# Fitting a minibinder to a SnoaL-like domain

A surface of exposed aromatic and aliphatic side chains, bordered by arginine and lysine, poses a double problem. A partner must cover the nonpolar patches closely enough to exclude water while leaving the charges solvated or paired. Here that surface, mostly helical, belongs to a SnoaL-like domain-containing protein from Mycobacteriales.

Target sequence: MDTAQDQAAATDVVAAFRTATTTADFDTLMDLLTEDAALTSPLSGRMVFRGKDDLRVLLTAAYGGLSGLRWTDEIGDGNRRVLLAEASVGPFRLTEALVLDLADDGRIRGLSPHLRPWLTLTAVAVRLAPGLFKHPGVLRRAMRGAATP

Starting minibinder, 91 residues: GESLDERVKRIADEALAEALKENEDIDEDDEDDIKKFLEQIAEAFERKSKKESDELGKYGAALLAFLYYIFFDADENDPEFQYYFRKFFEQ

This is the structural model for those sequences.
Amino acid sequence: MDTAQDQAAATDVVAAFRTATTTADFDTLMDLLTEDAALTSPLSGRMVFRGKDDLRVLLTAAYGGLSGLRWTDEIGDGNRRVLLAEASVGPFRLTEALVLDLADDGRIRGLSPHLRPWLTLTAVAVRLAPGLFKHPGVLRRAMRGAATP
Amino acid sequence: GESLDERVKRIADEALAEALKENEDIDEDDEDDIKKFLEQIAEAFERKSKKESDELGKYGAALLAFLYYIFFDADENDPEFQYYFRKFFEQ
Repeated sequence: MDTAQDQAAATDVVAAFRTATTTADFDTLMDLLTEDAALTSPLSGRMVFRGKDDLRVLLTAAYGGLSGLRWTDEIGDGNRRVLLAEASVGPFRLTEALVLDLADDGRIRGLSPHLRPWLTLTAVAVRLAPGLFKHPGVLRRAMRGAATP
Repeated sequence: GESLDERVKRIADEALAEALKENEDIDEDDEDDIKKFLEQIAEAFERKSKKESDELGKYGAALLAFLYYIFFDADENDPEFQYYFRKFFEQ
């Protein structure tokens, strides 16, 4: 087992993730995820989006709604990385800490974004929810994701 | 022209801005202040969206239920919560 090659692949995936999100390249972004990738919502830990089809809907809405997205730092190595970012949602500035869990092949298996401040988080909720209401199955599955046994 | 998604985002921004002007001194530790703020956002969104189309006007109630889910841990089995989401998930 060559751990150095696994870490190099993971580093390449994380770099591609940063580029895909800042350029709104959601086709590439989906290729960086495992088939069973899951995102725990910054709005509630009970809300978990699973699988590429649902994540495409969510991530297109979430990152498509950001302006001025800049990835400012990356912390960690191995299969857990934390990416720090700044962005705006309308007139509201935000900071993000995004925890990435990487599979053995370097692809992203888990995403756990954390956003500040609370007013900007509210703005995210207000702007994101109506887009998700057009996809009621995605929202229903997410609202049951963490609470299901 | 302006897509449905762009209209929704613009109306959401306008509703949020209106509610913020009416609540400049909101106390985030006061549950009644938070509830009033959330209700004002949803009311403004519903009112503004109805001016543009009946389809957009349906989302105001769903938005309020969603905000209650996030901020007050209302679950999907809560009768008030189920009522607001039924319009979008069970048809």

All structures and outcomes come from computational assessment of the interface, with nothing measured by experiment.

The binder has four helices. Helices 1 and 2 lie against the target stretch from Trp118 to Pro130, helix 3 reaches target Leu43, Met47 and Phe133, and helix 4 covers target Leu139 and Met143. Each mutant is compared with the baseline, the best design so far. Mutations are always in the binder, and the target's residues are identified as such.

## p.Ile70Thr

With p.Ile70Thr, the modelled interface deteriorates. Both side chains touch target Leu43 from helix 3, but threonine is shorter and brings a hydroxyl to a nonpolar contact. Nearby, Phe66 loses target Phe133 and Phe71 loses target Thr122, suggesting that isoleucine helps seat this helix.

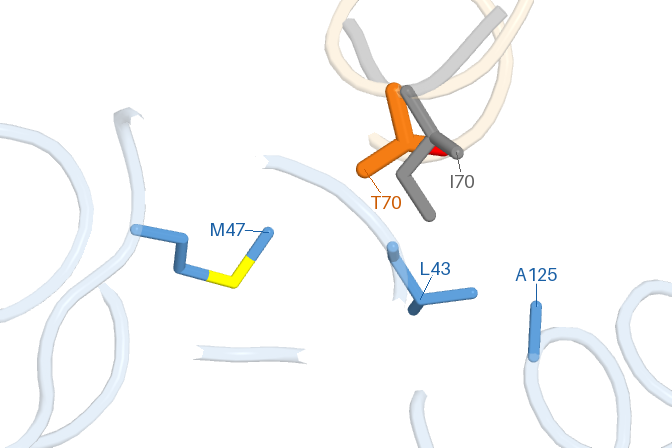
The p.Ile70Thr mutation beside target Leu43, Met47 and Ala125, with the old side chain gray, the new one orange and target residues blue. These views use one predicted model apiece and draw its polar contacts as dashes; only those that persist from model to model count as bonds in the text.

## p.Asp5Phe/p.Phe89Val

The double mutant p.Asp5Phe/p.Phe89Val comes out far behind in the prediction and has no reliable placement. Phenylalanine cannot reproduce the salt bridge from Asp5 to target Lys134, and valine has less reach than the Phe89 ring that covered target Pro136, Leu139 and Arg140. Either change could be responsible.

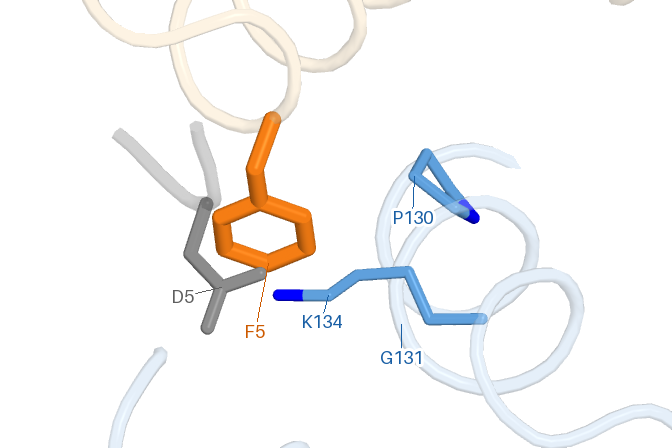
The p.Asp5Phe mutation near target Pro130, Gly131 and Lys134.

## p.Ile41Leu

Predicted binding is weaker with p.Ile41Leu, and the arrangement of the complex becomes uncertain. Ile41, in helix 2, rests on target Val126. Leucine is just as large and similarly hydrophobic but branches farther from the backbone, so shape probably matters here.

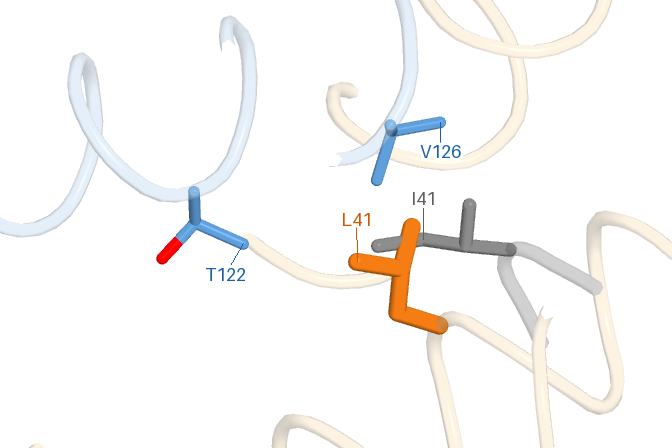
The p.Ile41Leu mutation with target Thr122 and Val126.

## p.Asp5Asn/p.Leu20Phe/p.Leu63Ala/p.Tyr69Val

Combining p.Asp5Asn/p.Leu20Phe/p.Leu63Ala/p.Tyr69Val makes the modelled interface deteriorate sharply, leaving no dependable geometry. The mutations neutralize the partner of target Lys134, add bulk against target Phe92 and Leu119, shorten the side chain on target Val126, and remove the ring lying on target Arg46, Met47 and Met143. Their effects cannot be separated.

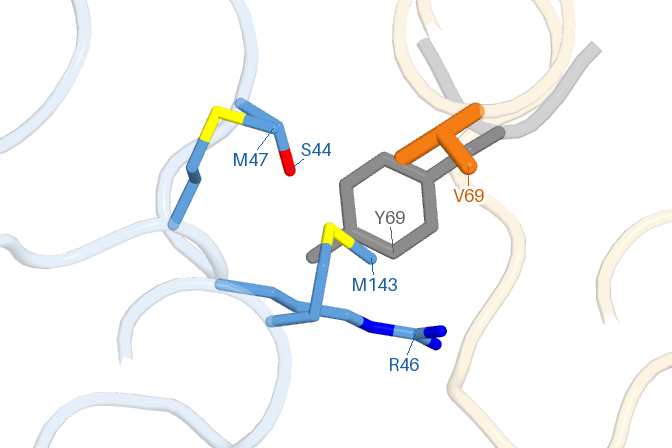
The p.Tyr69Val mutation among target Ser44, Arg46, Met47 and Met143.

## p.Val8Ile

The p.Val8Ile mutant comes out about level in the prediction and is not kept. Isoleucine meets target Pro130 just as valine does, and Leu63 picks up target Phe133. This spot on helix 1 apparently accepts an extra methylene without rewarding it.

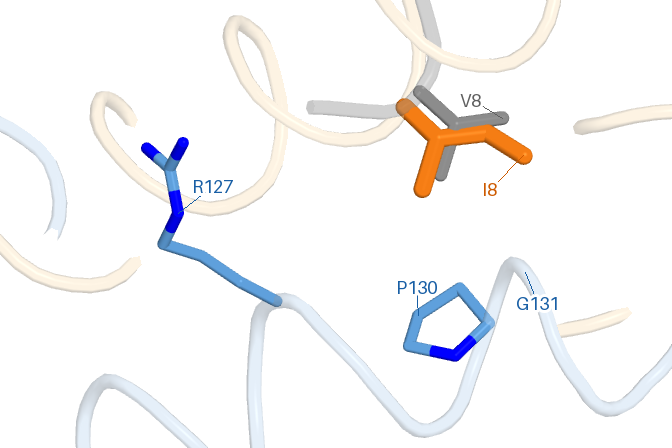
The p.Val8Ile mutation next to target Arg127, Pro130 and Gly131.

## p.Ile34Val/p.Phe37Leu/p.Ile70Leu/p.Phe88Leu

For p.Ile34Val/p.Phe37Leu/p.Ile70Leu/p.Phe88Leu, predicted binding is weaker. Val34 retains target Trp118, Leu70 retains target Leu43, and Leu88 reaches target Phe133 where Phe88 had no consistent partner. Leu37, however, only grazes target Trp118 and Leu119, which the phenylalanine covered. That lost aromatic surface is a plausible cause, though it is not isolated.

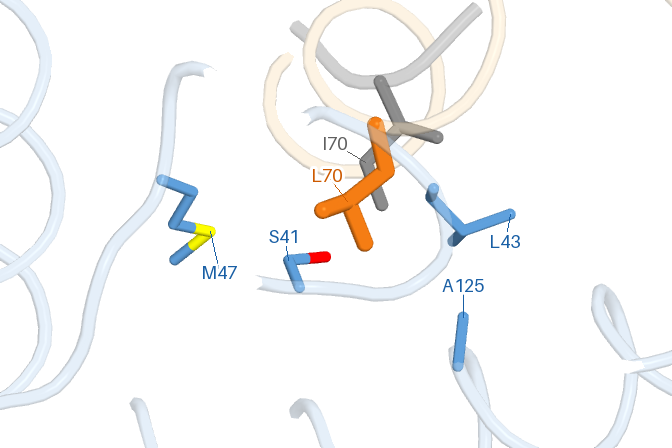
The p.Ile70Leu mutation with target Ser41, Leu43, Met47 and Ala125.

## p.Leu38Val/p.Leu67Asn/p.Tyr69Trp/p.Phe85Tyr

The mutant p.Leu38Val/p.Leu67Asn/p.Tyr69Trp/p.Phe85Tyr falls far behind in the prediction, with no trustworthy binding mode. Leu38 only brushed target Thr122, but Leu67 lay on target Val126, a methyl-rich surface that offers an amide no hydrogen bonds. The larger side chains at 69 and 85 also change the surface facing target Met143. No single mutation can be blamed.

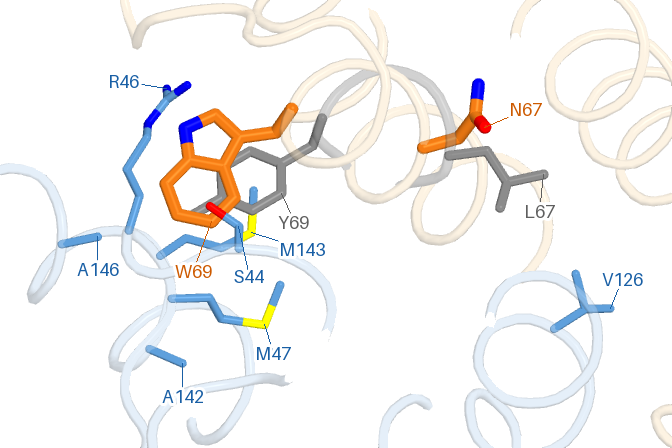
The p.Tyr69Trp/p.Leu67Asn mutations with target residues including Arg46, Met47, Val126 and Met143.

## p.Tyr59Gln/p.Asp75Trp

Predicted binding is much weaker for p.Tyr59Gln/p.Asp75Trp, and the binder's position is unresolved. Glutamine replaces a ring that lay against target Phe133, while tryptophan replaces a loop carboxylate at the fringe of target Arg46. Lost aromatic packing, lost charge attraction or added bulk could each contribute.

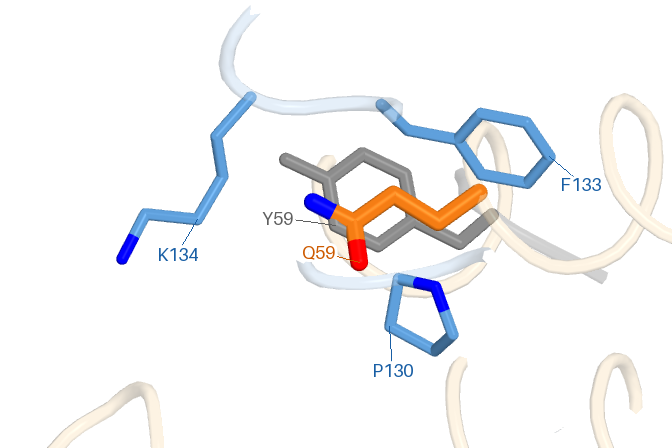
The p.Tyr59Gln mutation near target Pro130, Phe133 and Lys134.

## p.Phe66Ala

On its own, p.Phe66Ala causes the modelled interface to deteriorate severely, and no convincing complex emerges. Phe66 projects from helix 3 among target Leu43, Met47, Ala129, Phe133 and Leu139. A methyl group cannot fill that hydrophobic pocket, so the ring appears to be an anchor.

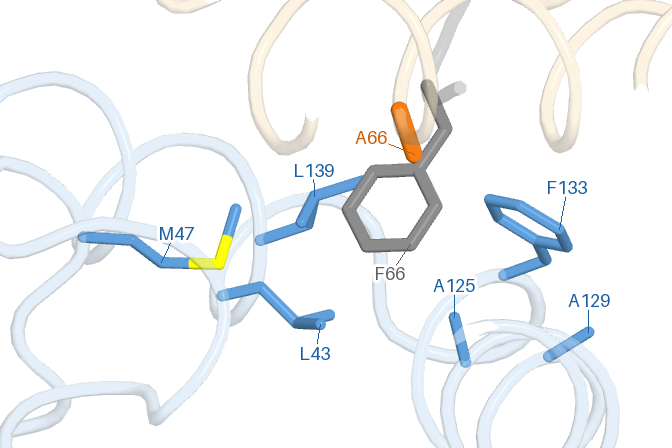
The p.Phe66Ala mutation amid target Leu43, Met47, Ala125, Ala129, Phe133 and Leu139.

## p.Tyr69Ala

The p.Tyr69Ala mutant comes out behind in the prediction. Tyr69 lay on target Arg46, Met47 and Met143, hydrogen-bonding to the Met143 backbone and, through its own backbone, to Arg46. Alanine keeps only the packing on target Met143. New contacts, including a salt bridge from Asp75 to target Arg46, apparently fail to compensate.

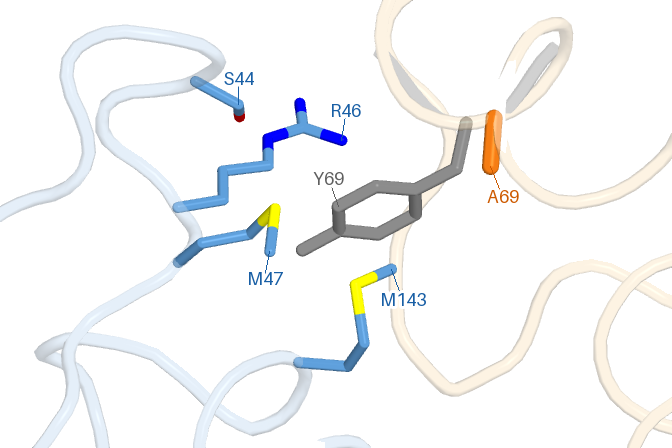
The p.Tyr69Ala mutation beside target Ser44, Arg46, Met47 and Met143.

## p.Phe66Gln/p.Phe85Val

With p.Phe66Gln/p.Phe85Val, predicted binding is far weaker and the docking is unreliable. Glutamine substitutes a polar amide for the pocket-filling ring, and valine shortens the side chain covering target Leu139 and Met143. Given the alanine result, losing Phe66 may be explanation enough.

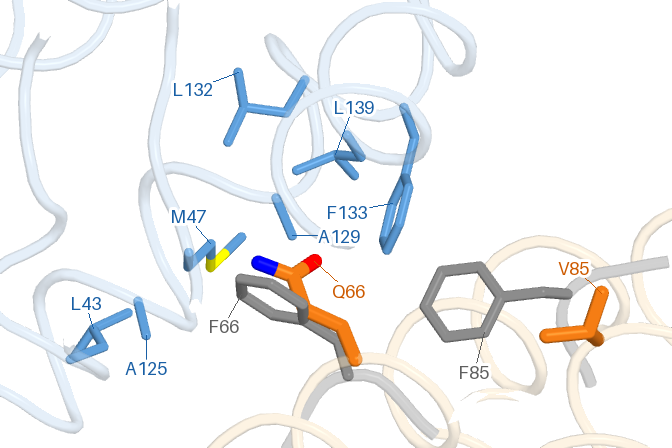
The p.Phe66Gln/p.Phe85Val mutations with target residues including Leu43, Met47, Phe133 and Leu139.

## p.Leu16Gln/p.Phe37Leu

The modelled interface deteriorates greatly under p.Leu16Gln/p.Phe37Leu, with no credible orientation remaining. Leu16 sat on target Phe92 and Ala123, and Phe37 on target Trp118 and Leu119. Making one polar and the other smaller probably undermines this hydrophobic patch, although their shares are unknown.

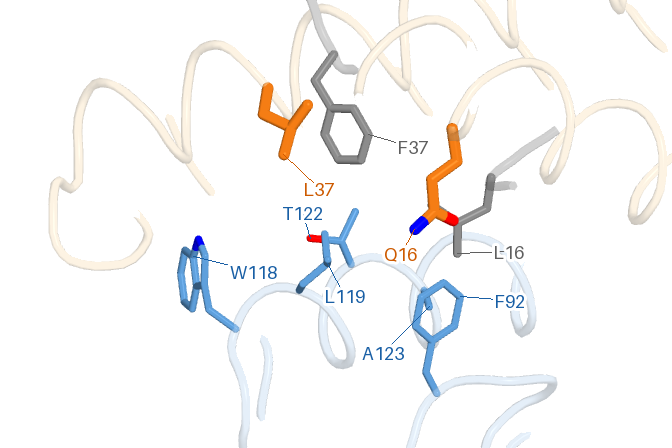
The p.Leu16Gln/p.Phe37Leu mutations facing target Phe92, Trp118, Leu119, Thr122 and Ala123.

## p.Leu38Ile/p.Leu63Ile

The pair p.Leu38Ile/p.Leu63Ile comes out far ahead in the prediction and becomes the baseline. Ile63 keeps target Val126 and adds target Pro130, whereas Ile38 gives up leucine's marginal touch on target Thr122.

Other contacts shift too. Asp13 gains target Pro91, Ala65 gains target Phe133, and Tyr59 moves from target Phe133 to Lys134. The Asp5 salt bridge disappears, as does the packing of Tyr69 on target Arg46. Altered branching may reseat the helices, but neither mutation can take sole credit.

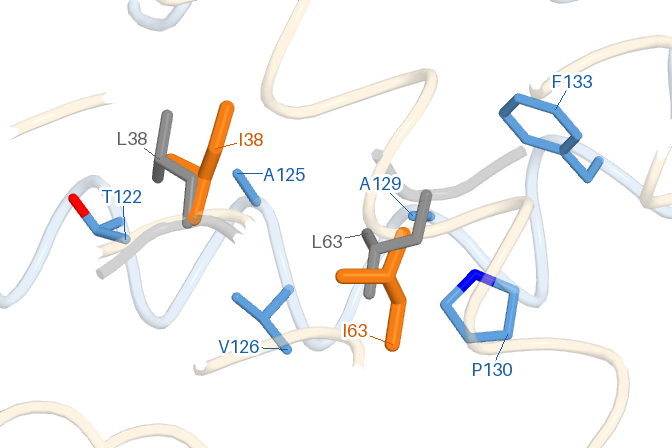
The p.Leu63Ile/p.Leu38Ile mutations with target residues including Thr122, Val126, Pro130 and Phe133.

## p.Phe88Leu

Introduced into this baseline, p.Phe88Leu weakens predicted binding. Phe88 now rests on target Phe133, and leucine keeps that contact while adding target Leu139 and Met143. However, Tyr59 trades target Pro130 and Lys134 for Phe133, and Ile63 trades target Val126 for the same ring. The local gain seems to cost helix 3 its fit.

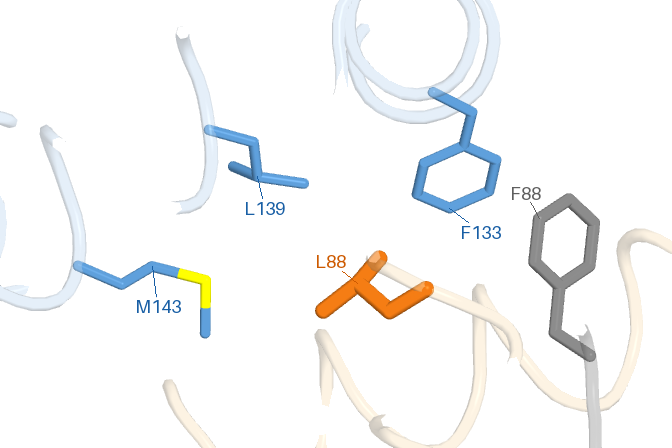
The p.Phe88Leu mutation near target Phe133, Leu139 and Met143, with the old binder superimposed on the new pose.

## p.Phe89Tyr

The modelled interface improves with p.Phe89Tyr, which is carried forward. The helix 4 ring still lies on target Phe133 and Pro136, and tyrosine adds a hydrogen bond to the Phe133 backbone. The gain plausibly comes from satisfying a polar group without sacrificing any packing.

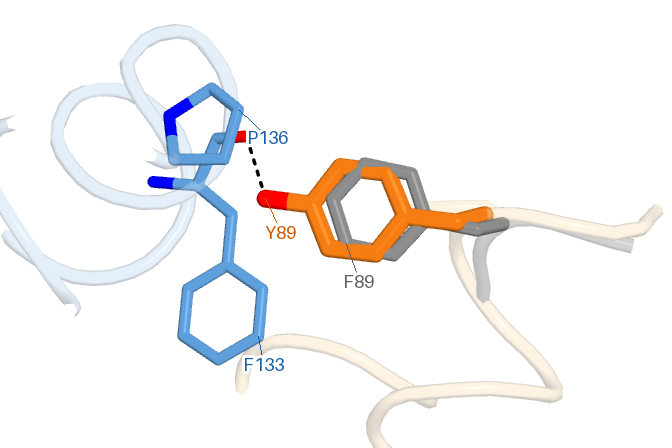
The p.Phe89Tyr mutation beside target Phe133 and Pro136.

## p.Lys35Glu/p.Phe71Met

Predicted binding is essentially unchanged by p.Lys35Glu/p.Phe71Met, so the baseline stands. Neither lysine nor glutamate at 35 engages the target consistently. Met71 keeps target Thr122 but loses target Trp118. A flexible hydrophobic chain seems adequate here, unless the charge reversal masks a cost.

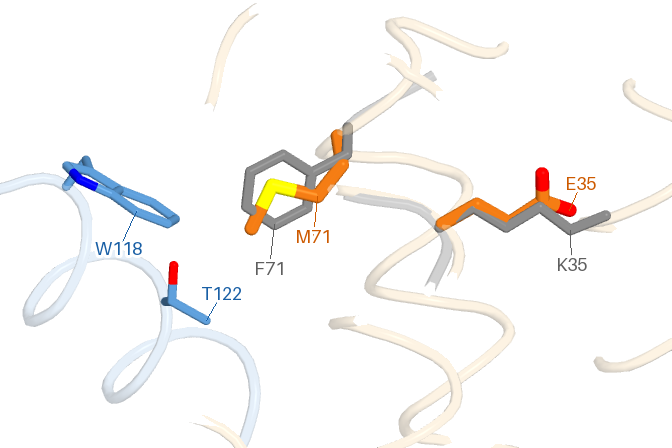
The p.Phe71Met/p.Lys35Glu mutations with target Trp118 and Thr122.

## p.Ala17Val/p.Tyr59Phe/p.Ala74Val/p.Phe85Tyr

Together, p.Ala17Val/p.Tyr59Phe/p.Ala74Val/p.Phe85Tyr come out ahead in the prediction and form the new baseline. Val17 reaches target Phe92, which alanine did not, and Lys9 no longer sits close to the like charge of target Arg127. Phe59 stays on target Pro130 and Lys134, Tyr85 stays on target Phe133, and Val74 remains marginal to target Arg46.

Extra nonpolar coverage and reduced repulsion could both help, but no mutation is isolated. Tyr85, earlier part of an unfavorable combination, is at least tolerated here.

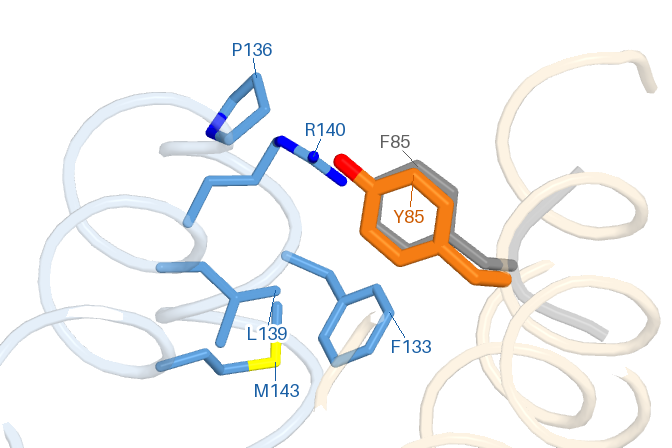
The p.Phe85Tyr mutation with target Phe133, Pro136, Leu139, Arg140 and Met143.

## p.Ile41Gln

Predicted binding is much weaker with p.Ile41Gln, which is discarded. Glutamine still touches target Val126 and adds a hydrogen bond to target Thr122, while Glu28 and Ile34 gain contacts with target Trp118. Yet helix 1 loosens: Ala12, Leu16 and Leu20 lose target Arg127, Thr122 and Phe92, respectively. Since leucine also fares worse here, isoleucine's particular shape probably matters more than an added hydrogen bond.

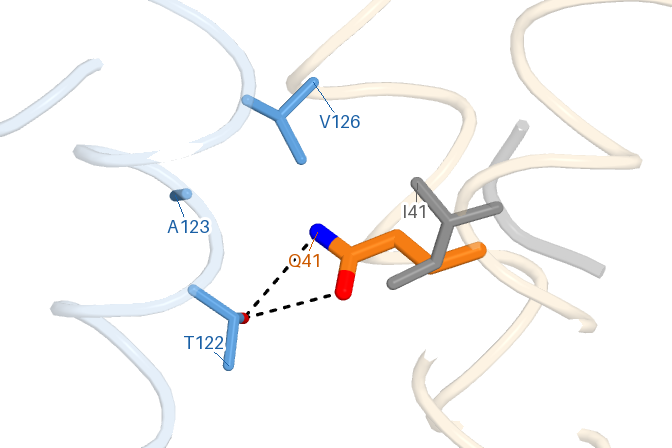
The p.Ile41Gln mutation near target Thr122, Ala123 and Val126.

## The resulting design

The best design carries p.Ala17Val/p.Leu38Ile/p.Tyr59Phe/p.Leu63Ile/p.Ala74Val/p.Phe85Tyr/p.Phe89Tyr. It comes out far ahead of the start in the prediction, and its interface is modelled with confidence.

Final sequence: GESLDERVKRIADEALVEALKENEDIDEDDEDDIKKFIEQIAEAFERKSKKESDELGKFGAAILAFLYYIFFDVDENDPEFQYYYRKFYEQ

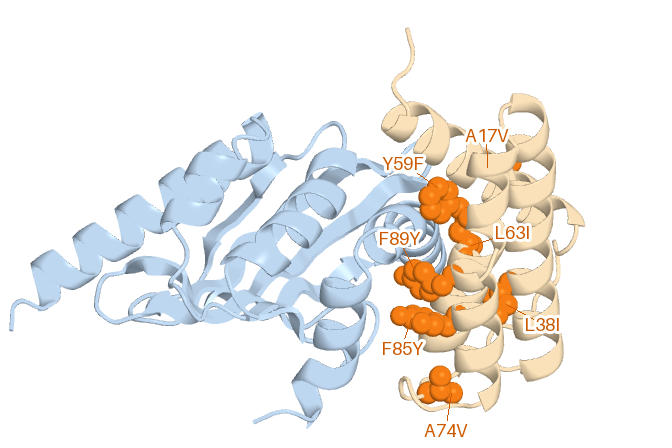
The whole final complex, with the target pale blue, the binder pale orange and side chains that differ from the start shown as orange spheres.

## What the target wants from a binder

The predictions favor a closely fitted hydrophobic center. Single mutations support a large ring at binder position 66 in the pocket between target Leu43, Met47 and Phe133, isoleucine at 41 against target Val126, and isoleucine at 70 against target Leu43. They also support Tyr69 over target Met47 and Met143, and Phe88 and Tyr89 around target Phe133, with the tyrosine bonding to its backbone.

Evidence from combined mutations is less direct. It favors the Ile38 and Ile63 pair, nonpolar Leu16 and Val17 on target Phe92, Leu67 on target Val126, and aromatic rings at 37, 59 and 85. At the rim, binder Asp13, Asp73 and Glu76 pair with target Arg127, Arg46 and Arg144, although these salt bridges are untested.

The predictions disfavor shrinking the central rings, placing polar side chains on the nonpolar patches, and treating leucine and isoleucine as interchangeable. A new contact is favored only when the surrounding helices keep their fit.